Q: A lysine on one strand of the target, a PB1 domain-containing protein from grasses, meets both backbone and side chain of a nanobody's CDR3. What should surround it?

The target sequence is: MADGAIVVAICQYGGEFTSGPSGNLIYRGGEAHAVDVTHDSSLESFKDELSKVFHVDVTDMSLKYFLPNNMKTLITISCDRDLQRMVGFTANAAHVDVFLISRQENRYILFYLFFCV

The starting nanobody is: EVQLLESGGGLVQPGGSLRLSCAASGRTFSNYAMGWFRQAPGKGREFVATINWDGSSTYYGDSVKGRFTISRDNSKNTAYLQMNSLRAEDTAVYYCAAGLGVGSGEPRPAEYDYWGQGTQVTVSS

In silico complex, binder last:
């Protein structure tokens, strides 16, 4: 793995997923912004930059990316370790698509468990 | 946005059965994996069951395997949890959840982006 690699995250928001015949997920519409990410990036700083470029608060949004060569599975980035794994999986790629998914605001947000395994 | 509403909870005797429903509105239900979680008073949220977008794959928590069955009807935008052989330990608020691209095996709650308000299930003599 190349330490210190910069991966360009093509972050996308405001579009929609649909399922194709084989179960592949297809994203359509929305807007996209490129943001650099490295092994040293924190999830907090990454979300802060996303909030600035999209002009929305992304703190409570879900961030997801496709496992390389797998259009059926989205990996959720819920902690710094998840972000580090994405950088590692994609260190030799030109870019990675990261999808910002709004969550319904819910007074029961404490039900979310943020375990980084 | 997807809004989820659970129903079918109530009071039931040990050994009894209940069927929970989770009705979805807003977005296309057939794109989402559906899950059920539960929370007993004073305890953390426990995974119960998940079903993928077309119903072809399911996964159950160890405590409910063999007794509970998750299913879905995409034409009705509804997921179901059939709960059989109920025990006092099954007493909890049950929440349904929806997420995109959730993989096989036991998912983390963070993989679900939309959650219902919950329905109470009480198993008591």
């Amino acid at each position: 793995m190349a330490d210190g690699a910069i991966v360009v995250a093509i972050c996308q928001y405001g579009g929609e997923f649909t399922s194709g015949p084989s179960g592949n997920l297809i994203y359509r519409g929305g807007e996209a912004h490129a943001v650099d990410v490295t092994h040293d990036s924190s999830l907090e700083s990454f979300k802060d930059e996303l909030s600035k470029v999209f002009h929305v608060d992304v703190t409570d949004m879900s961030l997801k990316y496709f496992l390389p060569n797998n259009m059926k599975t989205l990996i959720t980035i819920s902690c710094d370790r998840d972000l580090q794994r994405m950088v590692g999986f994609t260190a030799n790629a030109a870019h990675v698509d990261v999808f910002l998914i709004s969550r319904q605001e819910n007074r029961y947000i404490l039900f979310y468990l943020f375990f980084c395994v | 946005e997807v809004q989820l509403l659970e129903s079918g909870g109530g009071l039931v005797q040990p050994g009894g059965s209940l069927r929970l429903s989770c009705a979805a509105s807003g977005r296309t239900f057939s794109n989402y994996a559906m899950g059920w979680f539960r929370q007993a008073p004073g305890k953390g949220r426990e995974f119960v069951a998940t079903i993928n977008w077309d119903g072809s794959s399911t996964y159950y928590g160890d405590s409910v395997k063999g007794r509970f069955t998750i299913s879905r009807d995409n034409s009705k935008n509804t997921a179901y949890l059939q709960m059989n052989s109920l025990r006092a330990e099954d007493t909890a608020v049950y929440y349904c959840a929806a997420g995109l691209g959730v993989g096989s095996g036991e998912p983390r709650p963070a993989e679900y982006d939309y959650w219902g308000q919950g329905t109470q299930v009480t198993v008591s003599s």

A: Each design is compared with the best so far, the reference. The structures and binding effects are computed, so treat them as plausible estimates rather than measurements. Numbering is sequential along each chain, not an antibody scheme. Changed residues are always the binder's, and the partners they touch are the target's.

Q: What does Asn31Ile/Glu111Asn do? Asn31 in CDR1 hydrogen-bonds to Phe17 and Ser19 and rests on Thr18. The backbone of Glu111 in CDR3 bonds to Lys64.

A: The modelled interface improves, and this becomes the reference. Ile31 packs against Phe17 and Ser19, while Asn111 keeps the backbone bond and adds a hydrogen bond to Thr76. Either the nonpolar packing or the new bond could be responsible.

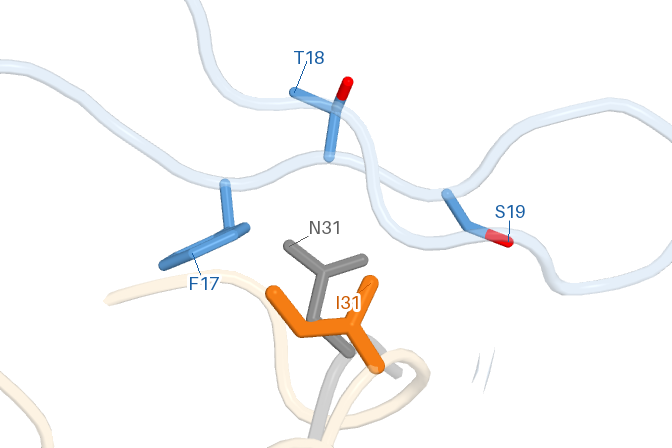
Asn31Ile beside Phe17, Thr18 and Ser19, with the old side chain gray, the new one orange and target residues blue. Here and below, any dashes link polar atoms that lie close in one sampled model; the text goes by what most predictions agree on, which may be fewer bonds.

Q: And Tyr114Arg? This CDR3 tyrosine hydrogen-bonds to the backbone of Ser102.

A: It is expected to hurt, so Tyr114 stays. Arginine keeps that bond, and the contacts don't explain the decline. A positive charge near the target's Arg103 may be unwelcome.

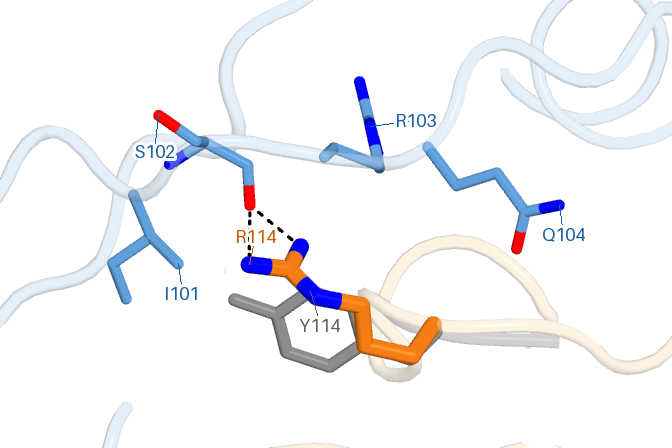
Tyr114Arg near target Ser102, Arg103 and Gln104.

Q: What about Asp113Glu in CDR3? Asp113 has a salt bridge to Lys64, a hydrogen bond to Ser62 and a backbone pairing with Gln104.

A: The change is expected to help and is carried forward. Glu113 keeps all of these and packs against Ser62, Ile101 and Arg103. The binder's Leu100 also gains contacts with Lys64 and Ile101, though its Tyr114 lets go of Ser102. The extra methylene probably lets the same charge sit more snugly.

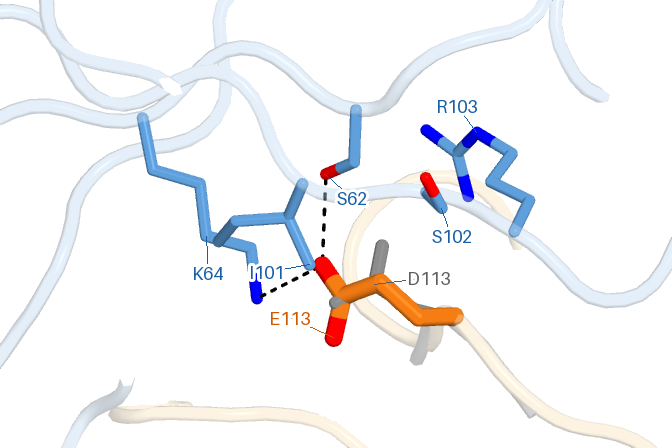
Asp113Glu among target Ser62, Lys64, Ile101 and Arg103.

Q: Gly99Leu/Pro109Glu? Both lie in CDR3, Gly99 grazing Lys64 and Pro109 grazing Arg103 and Leu113.

A: The modelled interface deteriorates sharply, and the pair is dropped. No reliable binding arrangement emerges. Glycine and proline may shape the loop despite touching so little.

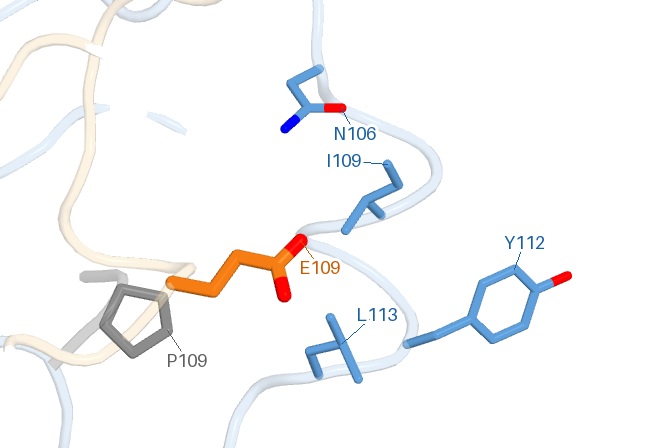
Pro109Glu near target Ile109, Tyr112 and Leu113.

Q: How does Arg27Asn/Glu113Met fare? Arg27 in CDR1 only brushes Glu16, and Glu113 holds Lys64 and Ser62.

A: It is expected to hurt badly and is set aside. The nanobody's placement becomes uncertain. Methionine cannot form the salt bridge, a likely cause, though Arg27Asn may contribute.

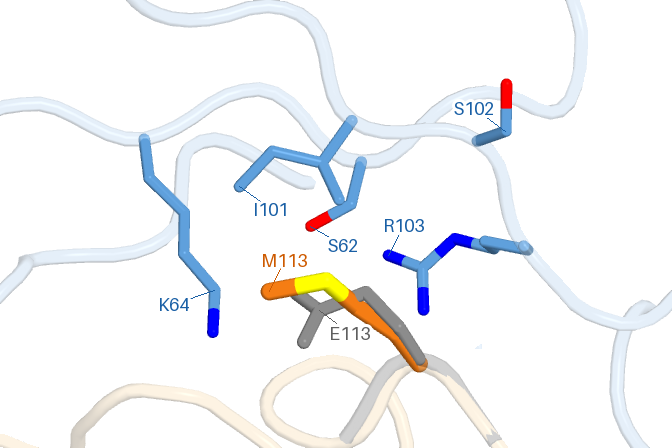
Glu113Met, laid onto the earlier pose, near target Ser62 and Lys64.

Q: Take Gly101Pro/Arg108Lys, both in CDR3. Gly101 pairs backbone to backbone with Leu74, while Arg108 bonds to Thr76 and Ser78 and salt-bridges to Asp82.

A: A large deterioration of the modelled interface leaves the reference in place. There is no trustworthy pose. Proline restricts the backbone and lacks an amide hydrogen, and lysine offers fewer hydrogen-bond donors than arginine. Either could matter.

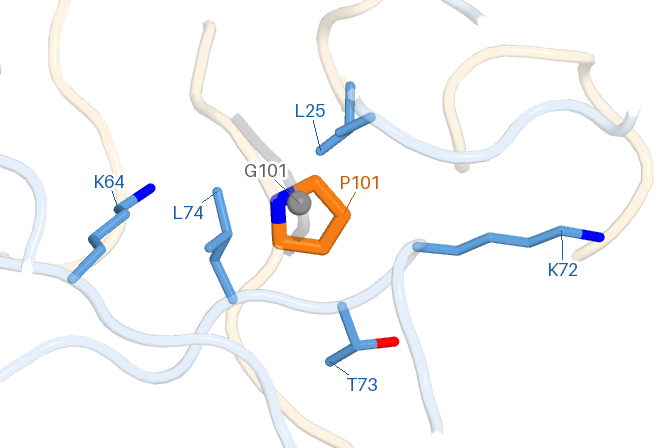
Gly101Pro, laid onto the earlier pose, near target Thr73 and Leu74.

Q: And Gly101Asn/Tyr112Phe? Gly101 pairs with Leu74, and the backbone of Tyr112 in CDR3 bonds to Arg103.

A: The pair is expected to hurt greatly and is discarded. Phe112 keeps its bond, but Asn101 loses the pairing and merely skims Lys64 and Leu74. The binder's Leu100 also slips off Ile101. A side chain at 101 may disturb the loop's seating.

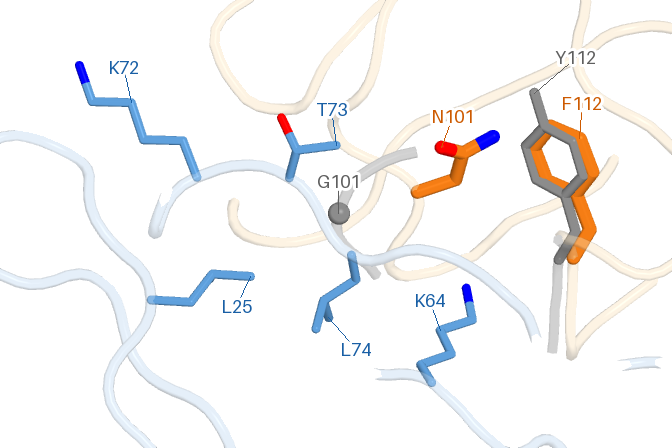
Gly101Asn/Tyr112Phe, with target Lys64, Thr73 and Leu74.

Q: What of Arg27Asn/Gly101Asn, at the light Glu16 contact and the Leu74 pairing?

A: The modelled interface deteriorates severely, so neither is kept. No dependable pose is found. Both changes have appeared in other poor designs, which leaves the blame unresolved.

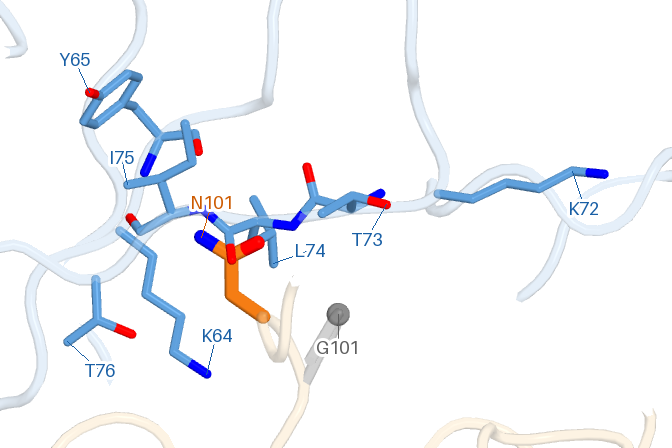
Gly101Asn, laid onto the earlier pose, near target Lys64 and Leu74.

Q: Ile31Met/Ala110Ile? Ile31 lies against Phe17 and Ser19. Ala110 in CDR3 touches Leu113 and bonds through its backbone to Arg103.

A: These are expected to hurt a great deal and are dropped. The predicted complex is too uncertain to read. Branched bulk at 110 or a more flexible chain at 31 might fit poorly.

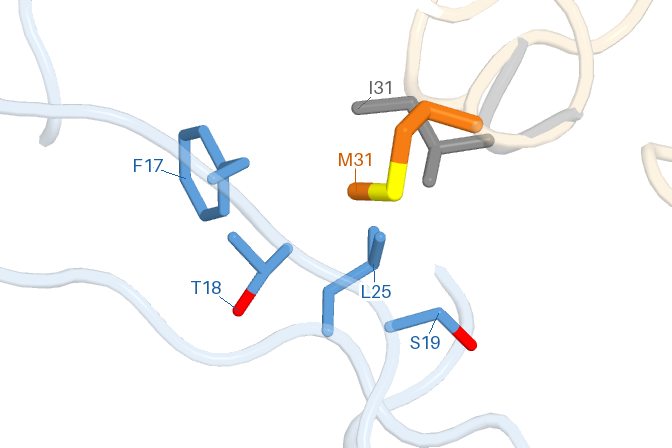
Ile31Met, laid onto the earlier pose, near target Phe17, Thr18 and Ser19.

Q: What about Ala110Ser alone, at those same Arg103 and Leu113 contacts?

A: The modelled interface is about as good as before, and the reference stands. Serine keeps the backbone bond but loses Leu113, and the binder's Arg45 and Trp115 leave Ile109. That packing appears dispensable here.

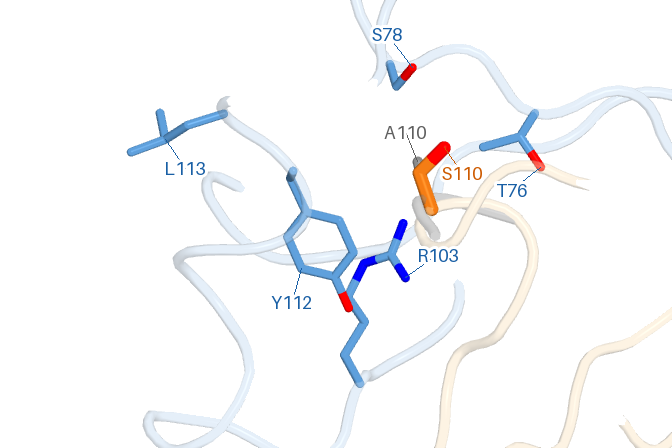
Ala110Ser near target Arg103 and Leu113.

Q: And Leu100Trp/Gly101Ser? Leu100 in CDR3 packs on Phe17 and Ile101, its backbone bonded to Lys64, while Gly101 pairs with Leu74.

A: The modelled interface deteriorates markedly, and the pair is left behind. The nanobody has no convincing placement. Enlarging adjacent residues may overcrowd this stretch.

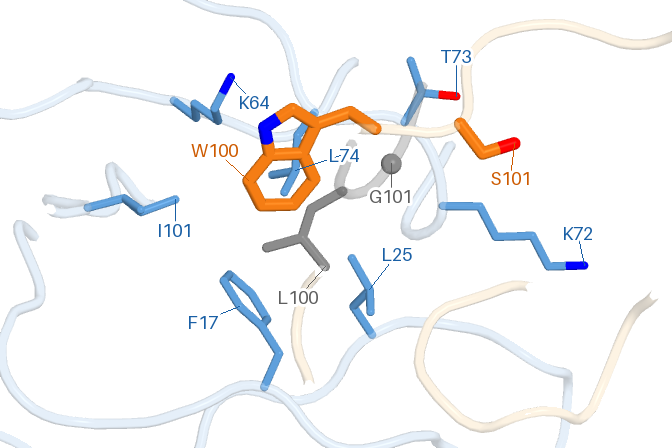
Leu100Trp/Gly101Ser near target Phe17, Leu74 and Ile101.

Q: Leu100Val/Glu113Asp shortens side chains that both touch Ile101 and bond through backbone or charge to Lys64. What happens?

A: It is expected to hurt, so the longer residues stay. Val100 packs on Phe17, Leu25, Lys64 and Leu74 but loses Ile101 and the backbone bond. Asp113 keeps its salt bridge, yet the binder's Ala110 and Tyr112 release Arg103. Reduced reach is a plausible cause.

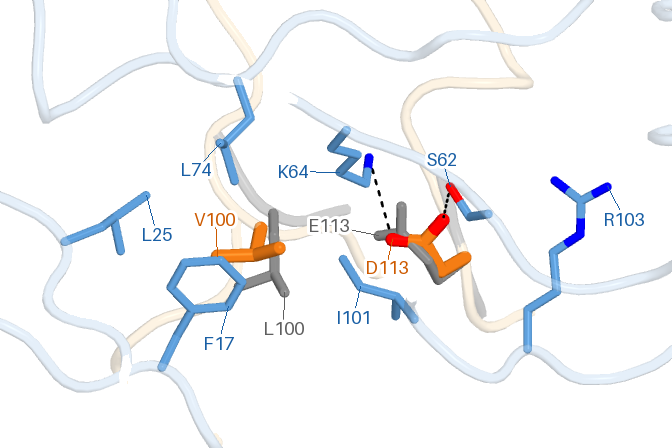
Leu100Val/Glu113Asp among target Phe17, Ser62, Lys64 and Ile101.

Q: How about Trp53Leu/Ala110Asp? Trp53 in CDR2 rests on Gly23, and Ala110 contacts Arg103 and Leu113.

A: The modelled interface improves, giving a new reference. Leu53 makes only glancing contact. Asp110 trades alanine's partners for packing on Thr76, Ser78 and Phe114 and a hydrogen bond to Ser78. These may outweigh its closeness to the like-charged Asp82, though neither change is isolated.

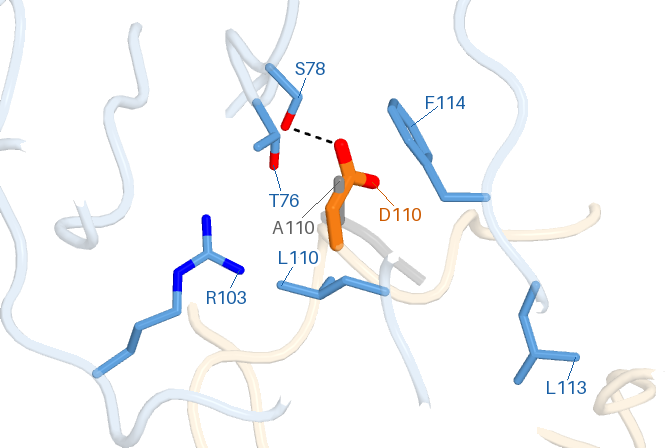
Ala110Asp near target Thr76, Ser78 and Phe114.

Q: Arg108Asp/Pro109Glu? Arg108 now bonds to Thr76, salt-bridges to Asp82, packs on Phe114 and lies near the like-charged Arg85. Pro109 grazes Phe114.

A: The pair is expected to hurt and is not adopted. Neither new residue holds a lasting contact. Losing the salt bridge and adding negative charge near the target's Asp82 probably both cost something.

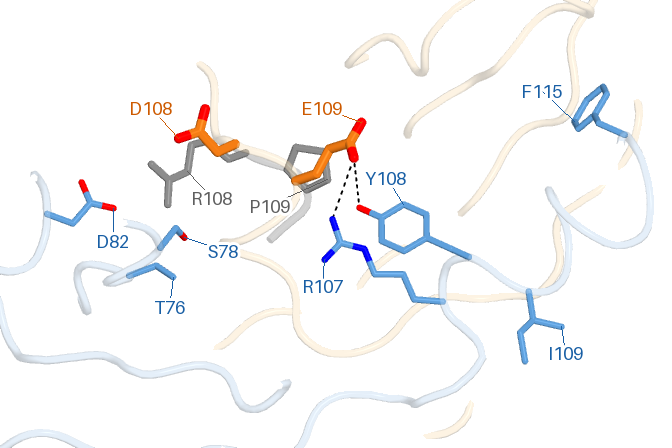
Arg108Asp/Pro109Glu near target Thr76, Ser78 and Asp82.

Q: And Gly101Ala/Glu113Asp, at the Leu74 pairing and the Lys64 salt bridge?

A: The modelled interface deteriorates steeply, and the reference holds. Both interactions survive, and Ala101 even packs on Thr73 and Leu74. However, Asp113 loses Ile101, and the binder's Leu100 loses its bond to Lys64. Even a methyl at 101 may shift the loop, but the contacts hardly explain so large a drop.

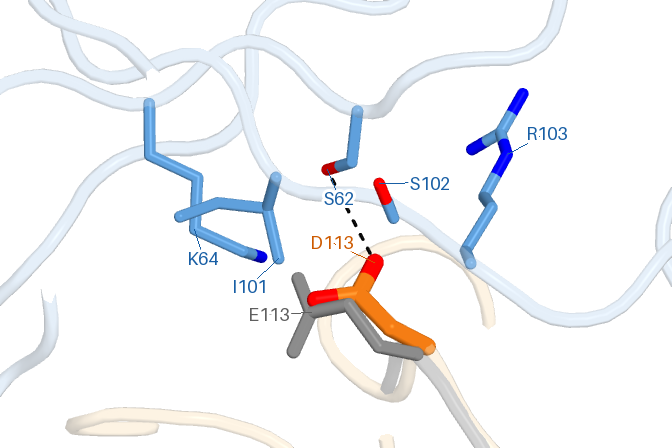
Glu113Asp near target Ser62, Lys64 and Ile101.

Q: What does Gly101Arg/Asn111His do? Gly101 pairs with Leu74, and Asn111 bonds to Lys64 and Thr76.

A: It is expected to hurt severely and is discarded. No credible pose remains. Larger side chains may obstruct the close backbone approach at both positions.

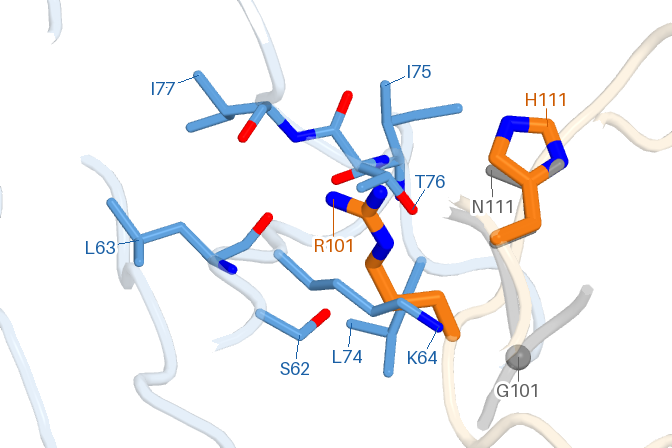
Gly101Arg/Asn111His, laid onto the earlier pose, near target Lys64, Leu74 and Thr76.

Q: Which design is best overall?

A: The one carrying Asn31Ile/Trp53Leu/Ala110Asp/Glu111Asn/Asp113Glu. Its modelled interface is confident and greatly improved over the start.

Its sequence is: EVQLLESGGGLVQPGGSLRLSCAASGRTFSIYAMGWFRQAPGKGREFVATINLDGSSTYYGDSVKGRFTISRDNSKNTAYLQMNSLRAEDTAVYYCAAGLGVGSGEPRPDNYEYWGQGTQVTVSS

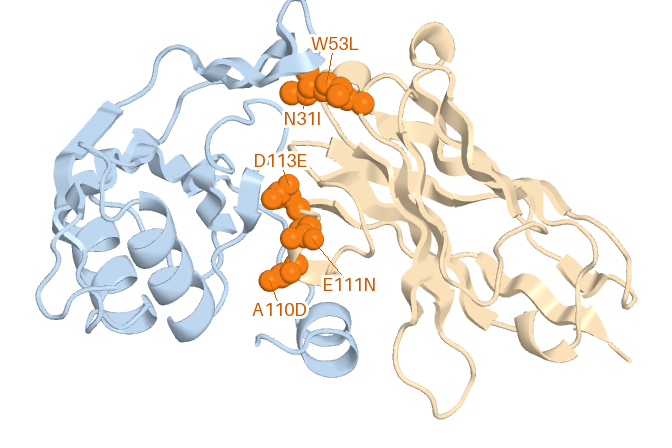
The final complex, target pale blue and binder pale orange, with side chains that differ from the start as orange spheres.

Q: So what does this target want from a binder?

A: The predictions favor a CDR3 lying close against the target's strands. The best-supported preference is glutamate at binder position 113, with the charge for Lys64 and the length to pack on Ile101. They also favor Leu100 against Phe17 and Ile101, Gly101 paired with Leu74, Arg108 facing Asp82, and Tyr114 by Ser102.

Compact polar residues, Asp110 and Asn111, appear to suit the target's Ser78 and Thr76, and nonpolar Ile31 suits its Phe17, though each arrived alongside another change. The binder's framework Arg45 and Trp115 add packing around the target's Ile109.

The predictions argue against shortening or neutralizing binder position 113, acids at 108 and 109, and arginine at 114. Every design replacing Gly101 also fares far worse in the model, although always with a second change, so glycine is the safest choice there.